# Fitting a minibinder to the strand edge of a cupin

An isoleucine on a β-strand of the target is the landmark of this site: the starting binder pairs with its backbone and gathers phenylalanines around its side chain. The target is a cupin from an unclassified Chloroflexota bacterium, possibly one domain of a larger protein, and the binder has 64 residues.

Target: MLVQAVEPVIYEDIEALIKDIPPESIVSRTILKTEYGNVTLFGFDAGQSLSEHTSTRPAIMHFLRGEATVTLDEQVVDARPGTWIHMAAGQKHGILARTTVVMLLLLFNATE

Starting binder: MKIIKIFIKQAPDDFLEAAEVIAFEAFIEMAEDPDEEVYFKRTRDGGGATIVITMRRRPRRRRV

Computed backbone of the complex, before any changes:
């Protein structure tokens, strides 16, 4: 296995990268983009939602600020700071921000 | 700065939902590096929808 010459990526306070969320908007910043996956930081204005859908990649949602309603097929989760959700590829899910929400999304690329 | 605007004058709700999901998936993939900030705004009005995706560069603040 060959050595990878990639420098560490360090954020002392990742939530602070999203300070202003415009009204009626969702904002995102890419935190890490690699061949094995992506990490994106999202900010949702209160009331913002995404209808139920699926993704081709497994994902983790990790909530850092606020409260959201997350649907996972027939299950409903009340997400709050610290909530951590793993979703397999094809998992049906939706999200409704009840307050301003900051959330990390980790998407995993398939490897064997 | 890049801007994508999608306007759908009138359509059934399931068409609007599908369009919004597709646009959101594009929104997730638009930022290439941490200096890019992407905004997604969706409005439903009069049986239609307006979707605006804006990308701008927001370099990280340097720590002292």

Nothing here has been measured in an assay; all structures and binding outcomes are computational predictions.

The binder's second strand runs alongside target Ile26 to Ser28, its first helix covers target Phe42, Leu50 and His53, and its arginine-rich tail reaches target Tyr11 and Glu12. Each mutant is compared with the baseline, the best design so far. Mutated positions always belong to the binder.

## 1. R63V

Arg63, in the tail, forms a salt bridge with target Glu12. One would expect the R63V mutant to bind about as tightly as the baseline, which stays. Val63 only grazes target Ile10, so the bridge seems dispensable.

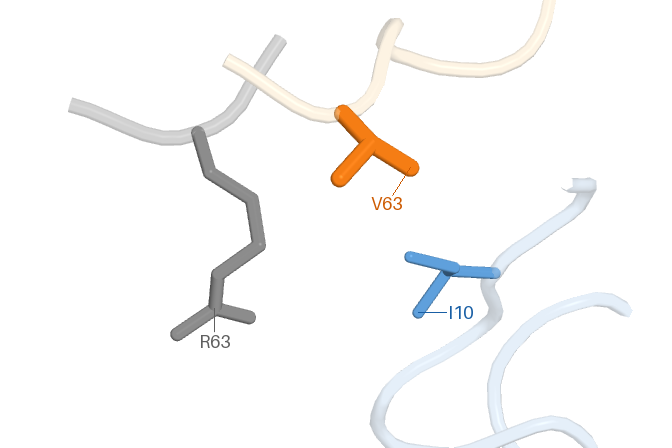
R63V beside target Ile10, with the old binder laid onto the new pose, the old side chain gray, the new one orange and the target blue. The close-ups each come from a single predicted structure, whose polar contacts are dashed; the text follows the consensus of the predictions, so the two can differ.

## 2. F40V

Phe40 pairs backbone to backbone with target Ile26 and also rests against that residue. F40V probably impairs binding severely and is dropped. The model no longer places the binder with confidence. Valine suits a strand, so the likelier problem is the loss of the ring's bulk.

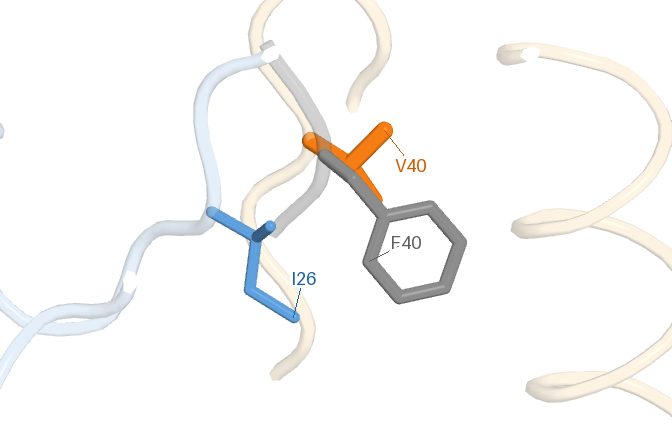
F40V with target Ile26.

## 3. E20F

Glu20, on the first helix, has no lasting contact with the target. In terms of predicted binding, E20F is an improvement, and it becomes the baseline.

Phe20 lies against target Ile26 and Leu50, a greasy surface that plausibly suits a ring better than a carboxylate. Elsewhere, binder Glu17 gains a hydrogen bond to target Ser51, and the backbone of binder Glu29 bonds to target Lys33. Binder Phe27 loses its contacts with target Ile26, Ser28 and Phe42.

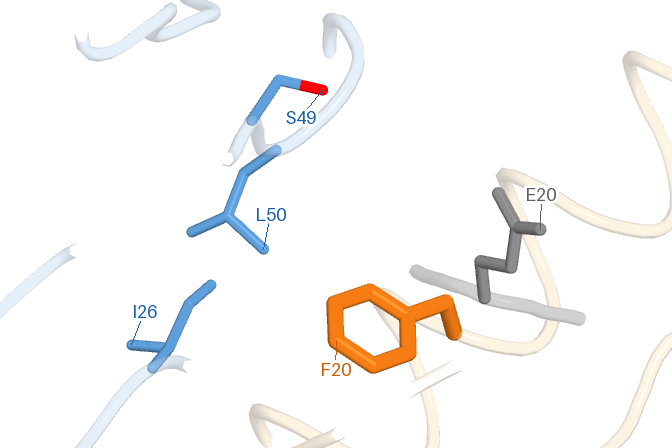
E20F with target Ile26, Ser49 and Leu50.

## 4. Y39V

Tyr39, on the pairing strand, leans on target Pro22 and Val27. One would expect the Y39V mutant to bind more tightly, and it is carried forward alongside E20F.

Val39 keeps the Val27 contact, and its β-branched shape may steady the strand. Contacts seen in the starting design also return: binder Glu37 with target Val27, the binder Arg58 backbone with target Arg29, and binder Arg60 with target Tyr11.

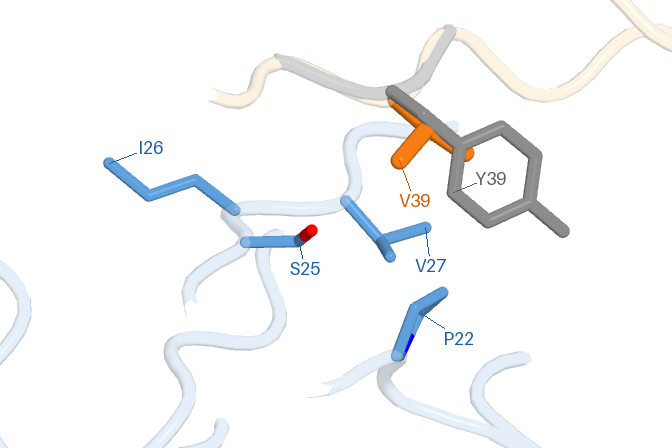
Y39V with target Pro22, Ser25, Ile26 and Val27.

## 5. V64Q

Val64 ends the chain and has no stable partner on the target. V64Q probably makes little difference to binding and is not kept. Gln64 finds no partner either, as one might expect of a loose terminus.

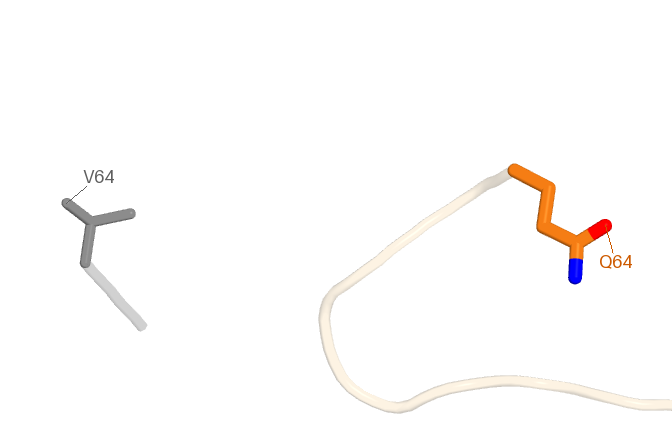
V64Q, with the old binder laid onto the new pose and no target residue near enough to draw.

## 6. R58V

Arg58 forms a salt bridge with target Asp20, and its backbone bonds to target Arg29. In terms of predicted binding, R58V is neither a gain nor a loss, so the baseline stands. Val58 simply sits against Arg29, and binder Arg60 leaves target Tyr11. Either the lost interactions are worth little or the new nonpolar contact offsets them.

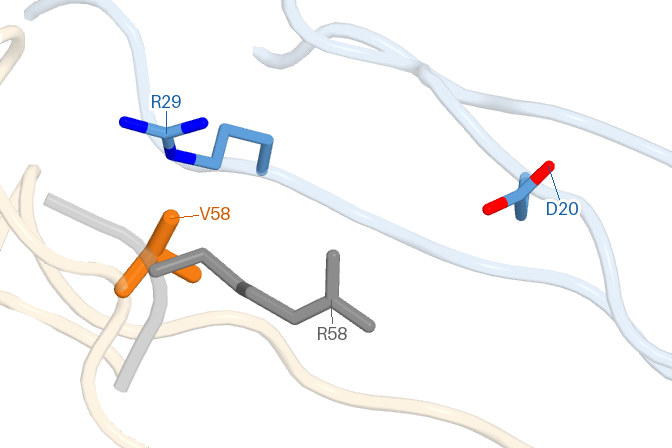
R58V with target Asp20 and Arg29.

## 7. E37P

Glu37, on the pairing strand, lies across target Val27 and Arg29. One would expect the E37P mutant to bind more weakly, and it is set aside.

Pro37 touches only Arg29. Binder Asp35 gains a salt bridge to that arginine, while binder Arg58 and Arg60 lose their contacts with target Arg29 and Tyr11. Proline removes a negative charge beside an arginine and fits poorly in a strand, and either could contribute.

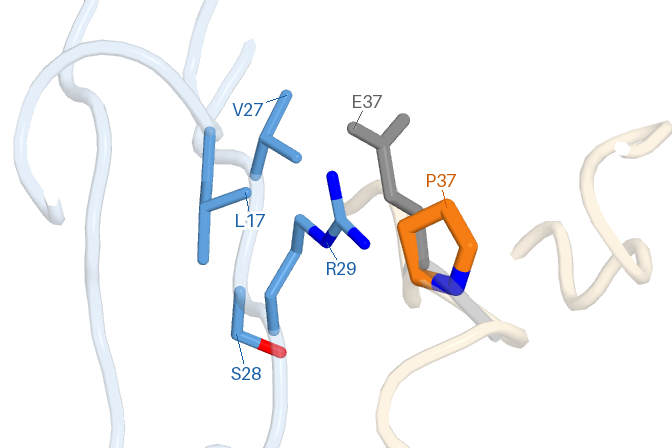
E37P with target Leu17, Val27, Ser28 and Arg29.

## 8. R63K

In the present baseline, Arg63 only brushes target Glu12. R63K probably leaves binding much as it is, and the arginine stays. Lys63 retains the charge but makes no persistent contact.

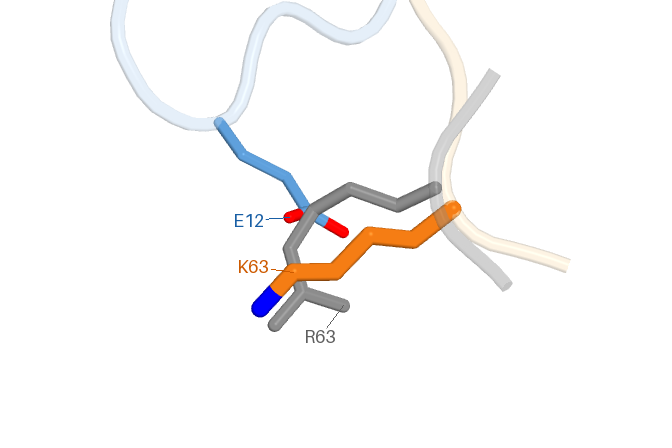
R63K with target Glu12.

## 9. R63L

Leucine now replaces the same lightly engaged Arg63 near target Glu12. In terms of predicted binding, R63L is about level with the baseline and is not adopted. Leu63 has no steady partner, and the position appears indifferent to charge.

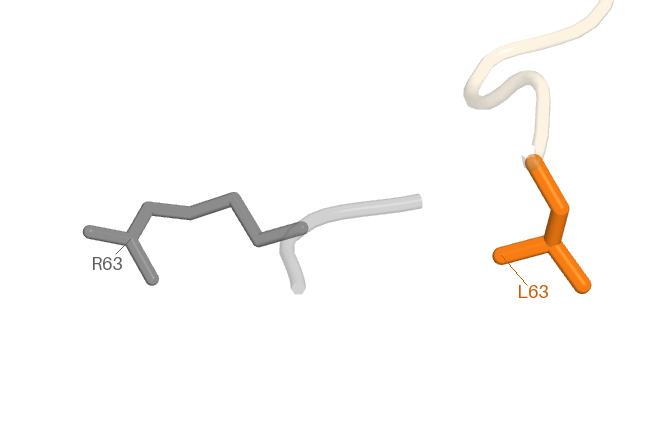
R63L, with the old binder laid onto the new pose and no target residue within drawing range.

## 10. E37L

Glu37, resting on target Val27 and Arg29, is changed to leucine. One would expect the E37L mutant to bind less tightly, so glutamate remains.

Leu37 keeps both contacts, though binder Arg58 and Arg60 again let go of target Arg29 and Tyr11. Leucine is comfortable in a strand, so the feature it shares with proline is the missing carboxylate. I suspect a negative charge near Arg29 helps, even without a direct salt bridge.

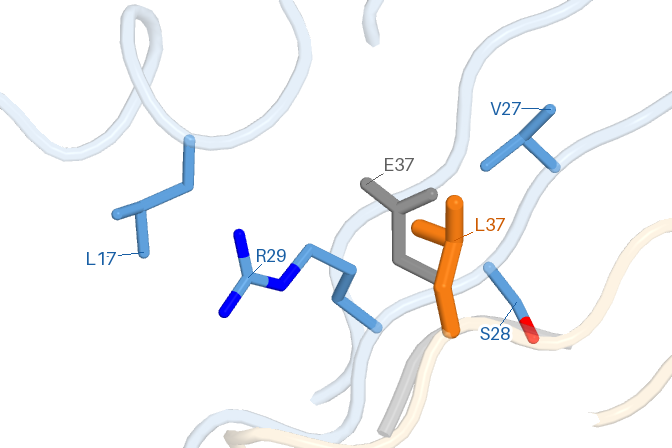
E37L with target Leu17, Val27, Ser28 and Arg29.

## 11. F40W

Phe40, paired with and lying against target Ile26, is enlarged to tryptophan. F40W probably weakens binding and is discarded. Trp40 preserves both the pairing and the packing, so the contacts do not explain the loss. The larger ring may fit the space less well.

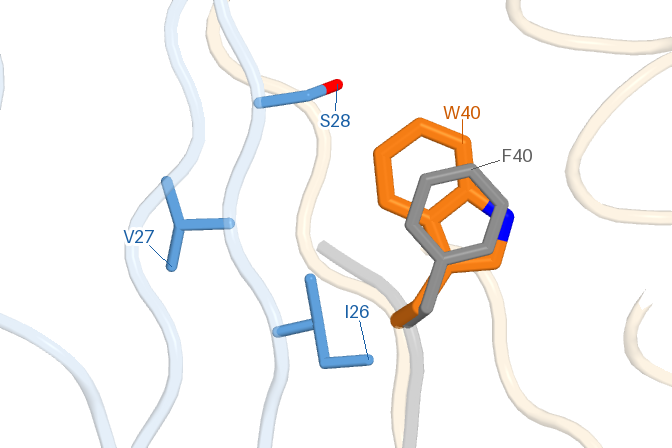
F40W with target Ile26, Val27 and Ser28.

## 12. F40Y

This mutation adds just a hydroxyl to Phe40, the partner of target Ile26. In terms of predicted binding, F40Y is a large step backward, and phenylalanine stays.

Tyr40 holds the same contacts, while binder Val21 gains target Leu50 and binder Arg60 gains target Leu17. None of that accounts for the drop. A snug, nonpolar space would fit all the substitutions here, with valine too small, tryptophan too large and tyrosine's hydroxyl unwelcome.

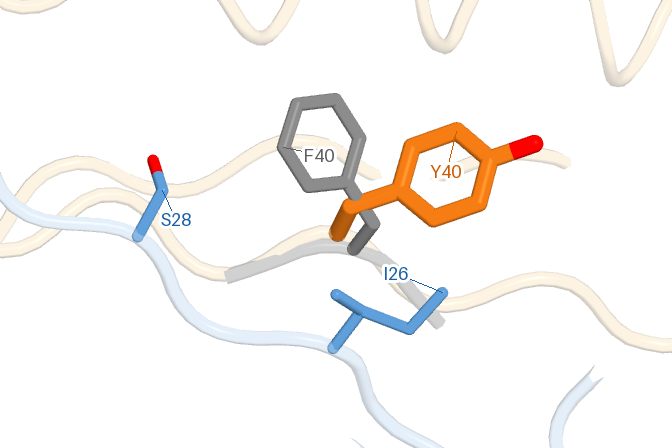
F40Y with target Ile26 and Ser28.

## 13. P34Y

Pro34, in the loop before the pairing strand, bonds through its backbone to target Arg29. One would expect the P34Y mutant to bind more weakly, and it is not retained.

Tyr34 gives up that bond, instead touching target Ile31 and Leu32 and bonding to the backbone of target Lys33. Binder Ile28 gains target Ser28, while binder Arg58 and Arg60 lose target Arg29 and Tyr11. Proline may hold the loop in a shape worth more than the new contacts.

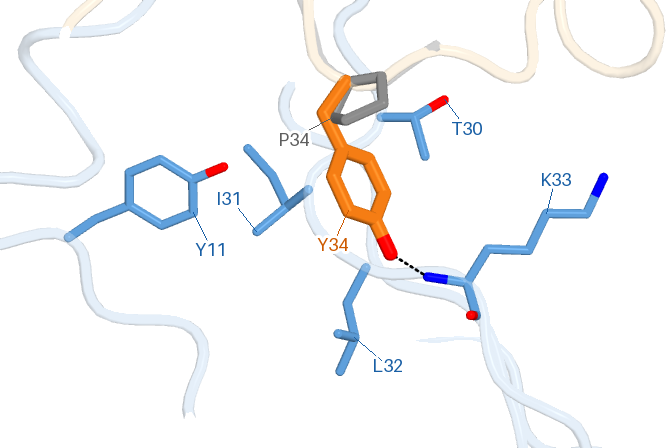
P34Y with target Tyr11, Thr30, Ile31, Leu32 and Lys33.

## 14. R58Y

Arg58, which links to target Asp20 and Arg29, becomes tyrosine. R58Y probably impairs binding, and the baseline is unchanged.

Tyr58 makes no lasting contact. Binder Arg42 loses a hydrogen bond to target Ser49, and binder Arg60 leaves target Tyr11. Since valine is tolerated, lost charge alone is an unlikely cause; the ring may be unable to settle against Arg29 as valine does.

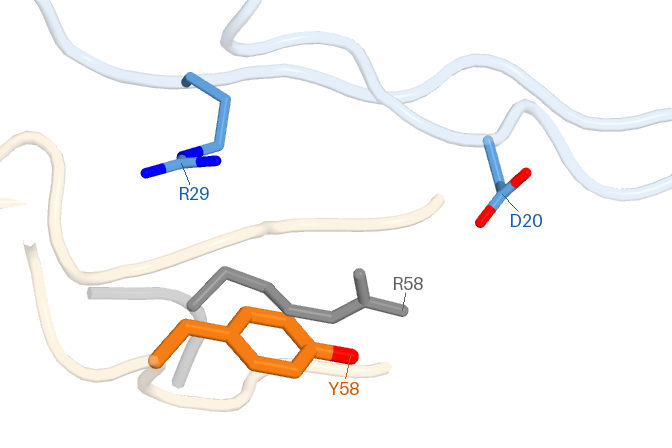
R58Y with target Asp20 and Arg29.

## 15. A31D

Ala31, just past the first helix, bonds through its backbone to target Lys33. In terms of predicted binding, A31D is neither better nor worse, and it is not kept.

Asp31 retains that bond and adds backbone and side-chain hydrogen bonds to target Thr30. Binder Ile28 and Arg60 also reach target Ser28 and Leu17, respectively. The new bonds may only repay the cost of stripping water from the carboxylate.

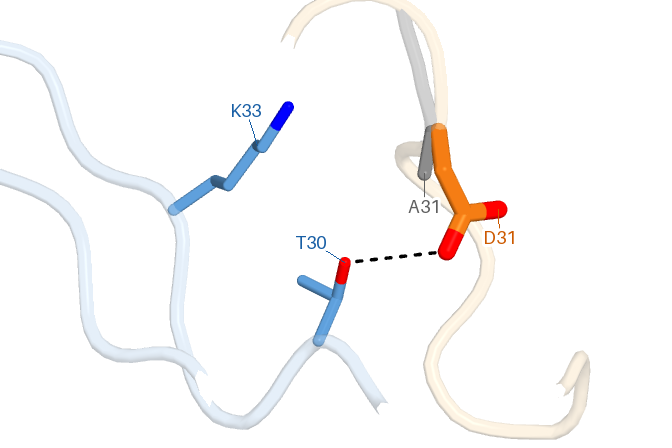
A31D with target Thr30 and Lys33.

## 16. F24I

Phe24, on the first helix, contacts target Ile26, Phe42 and Leu50. One would expect the F24I mutant to bind more tightly, and it becomes the baseline.

Ile24 keeps Phe42 and Leu50 but releases Ile26, and binder Val21 now reaches Leu50. With Phe20 one helical turn away already covering Ile26, a smaller side chain may let the helix seat better.

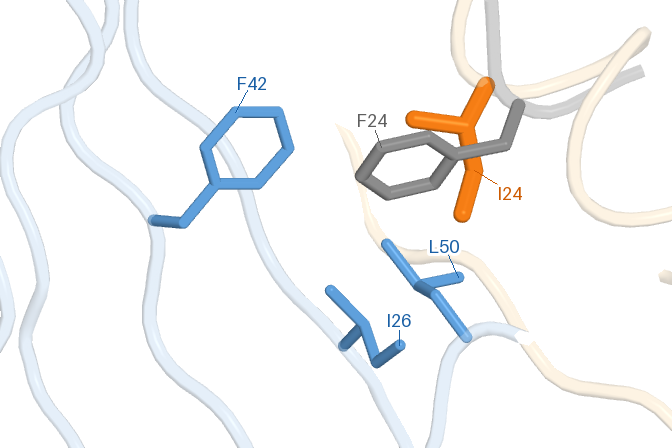
F24I with target Ile26, Phe42 and Leu50.

## 17. V64Q

Val64, still without a regular target contact, is changed to glutamine in the new baseline. V64Q probably has no real effect on binding and is left out. Gln64 again remains unengaged.

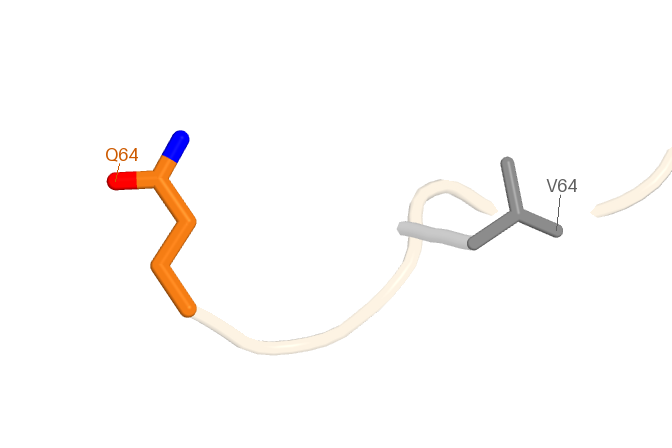
V64Q, with the old binder laid onto the new pose and no target residue close enough to show.

## What this target wants

The best design is E20F/F24I/Y39V. It is predicted to bind far better than the starting binder, with a confidently modelled interface.

Final binder: MKIIKIFIKQAPDDFLEAAFVIAIEAFIEMAEDPDEEVVFKRTRDGGGATIVITMRRRPRRRRV

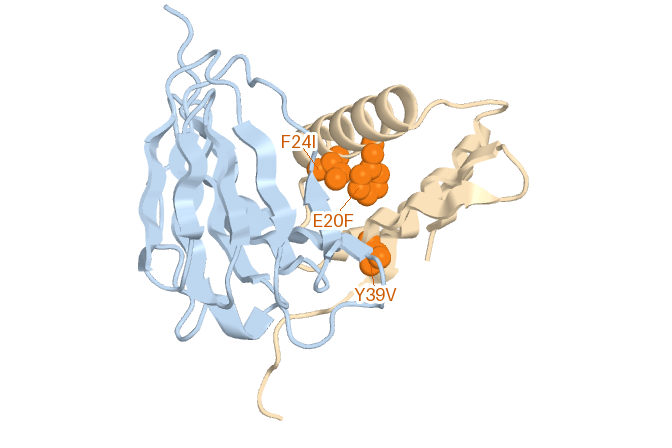
The final complex, with the target pale blue, the binder pale orange and the side chains that differ from the start as orange spheres.

The predictions favor a paired strand beside a well-fitted hydrophobic helix face. On the strand, binder Val38 and Phe40 bond to the backbones of target Ser28 and Ile26. Position 40 prefers phenylalanine to every alternative tried, position 39 does better with valine than tyrosine over target Pro22 and Val27, and position 37 prefers glutamate beside target Arg29.

On the helix, they favor phenylalanine at 20 against target Ile26 and Leu50 and, with that in place, isoleucine at 24 against target Phe42 and Leu50. Binder Val21 and Ile28 complete the nonpolar face. Binder Glu17, Glu29 and Arg42 make polar links to target Ser51, Arg57 and Ser49, respectively, though none of these was tested by mutation.

The modelled results argue against valine, tryptophan or tyrosine at 40, proline or leucine at 37, and tyrosine at 34 or 58. Positions 63 and 64 look tolerant but unrewarding, and extra hydrogen bonds at 31 bring no predicted gain. Here the fit of a side chain appears to matter more than how many contacts it makes.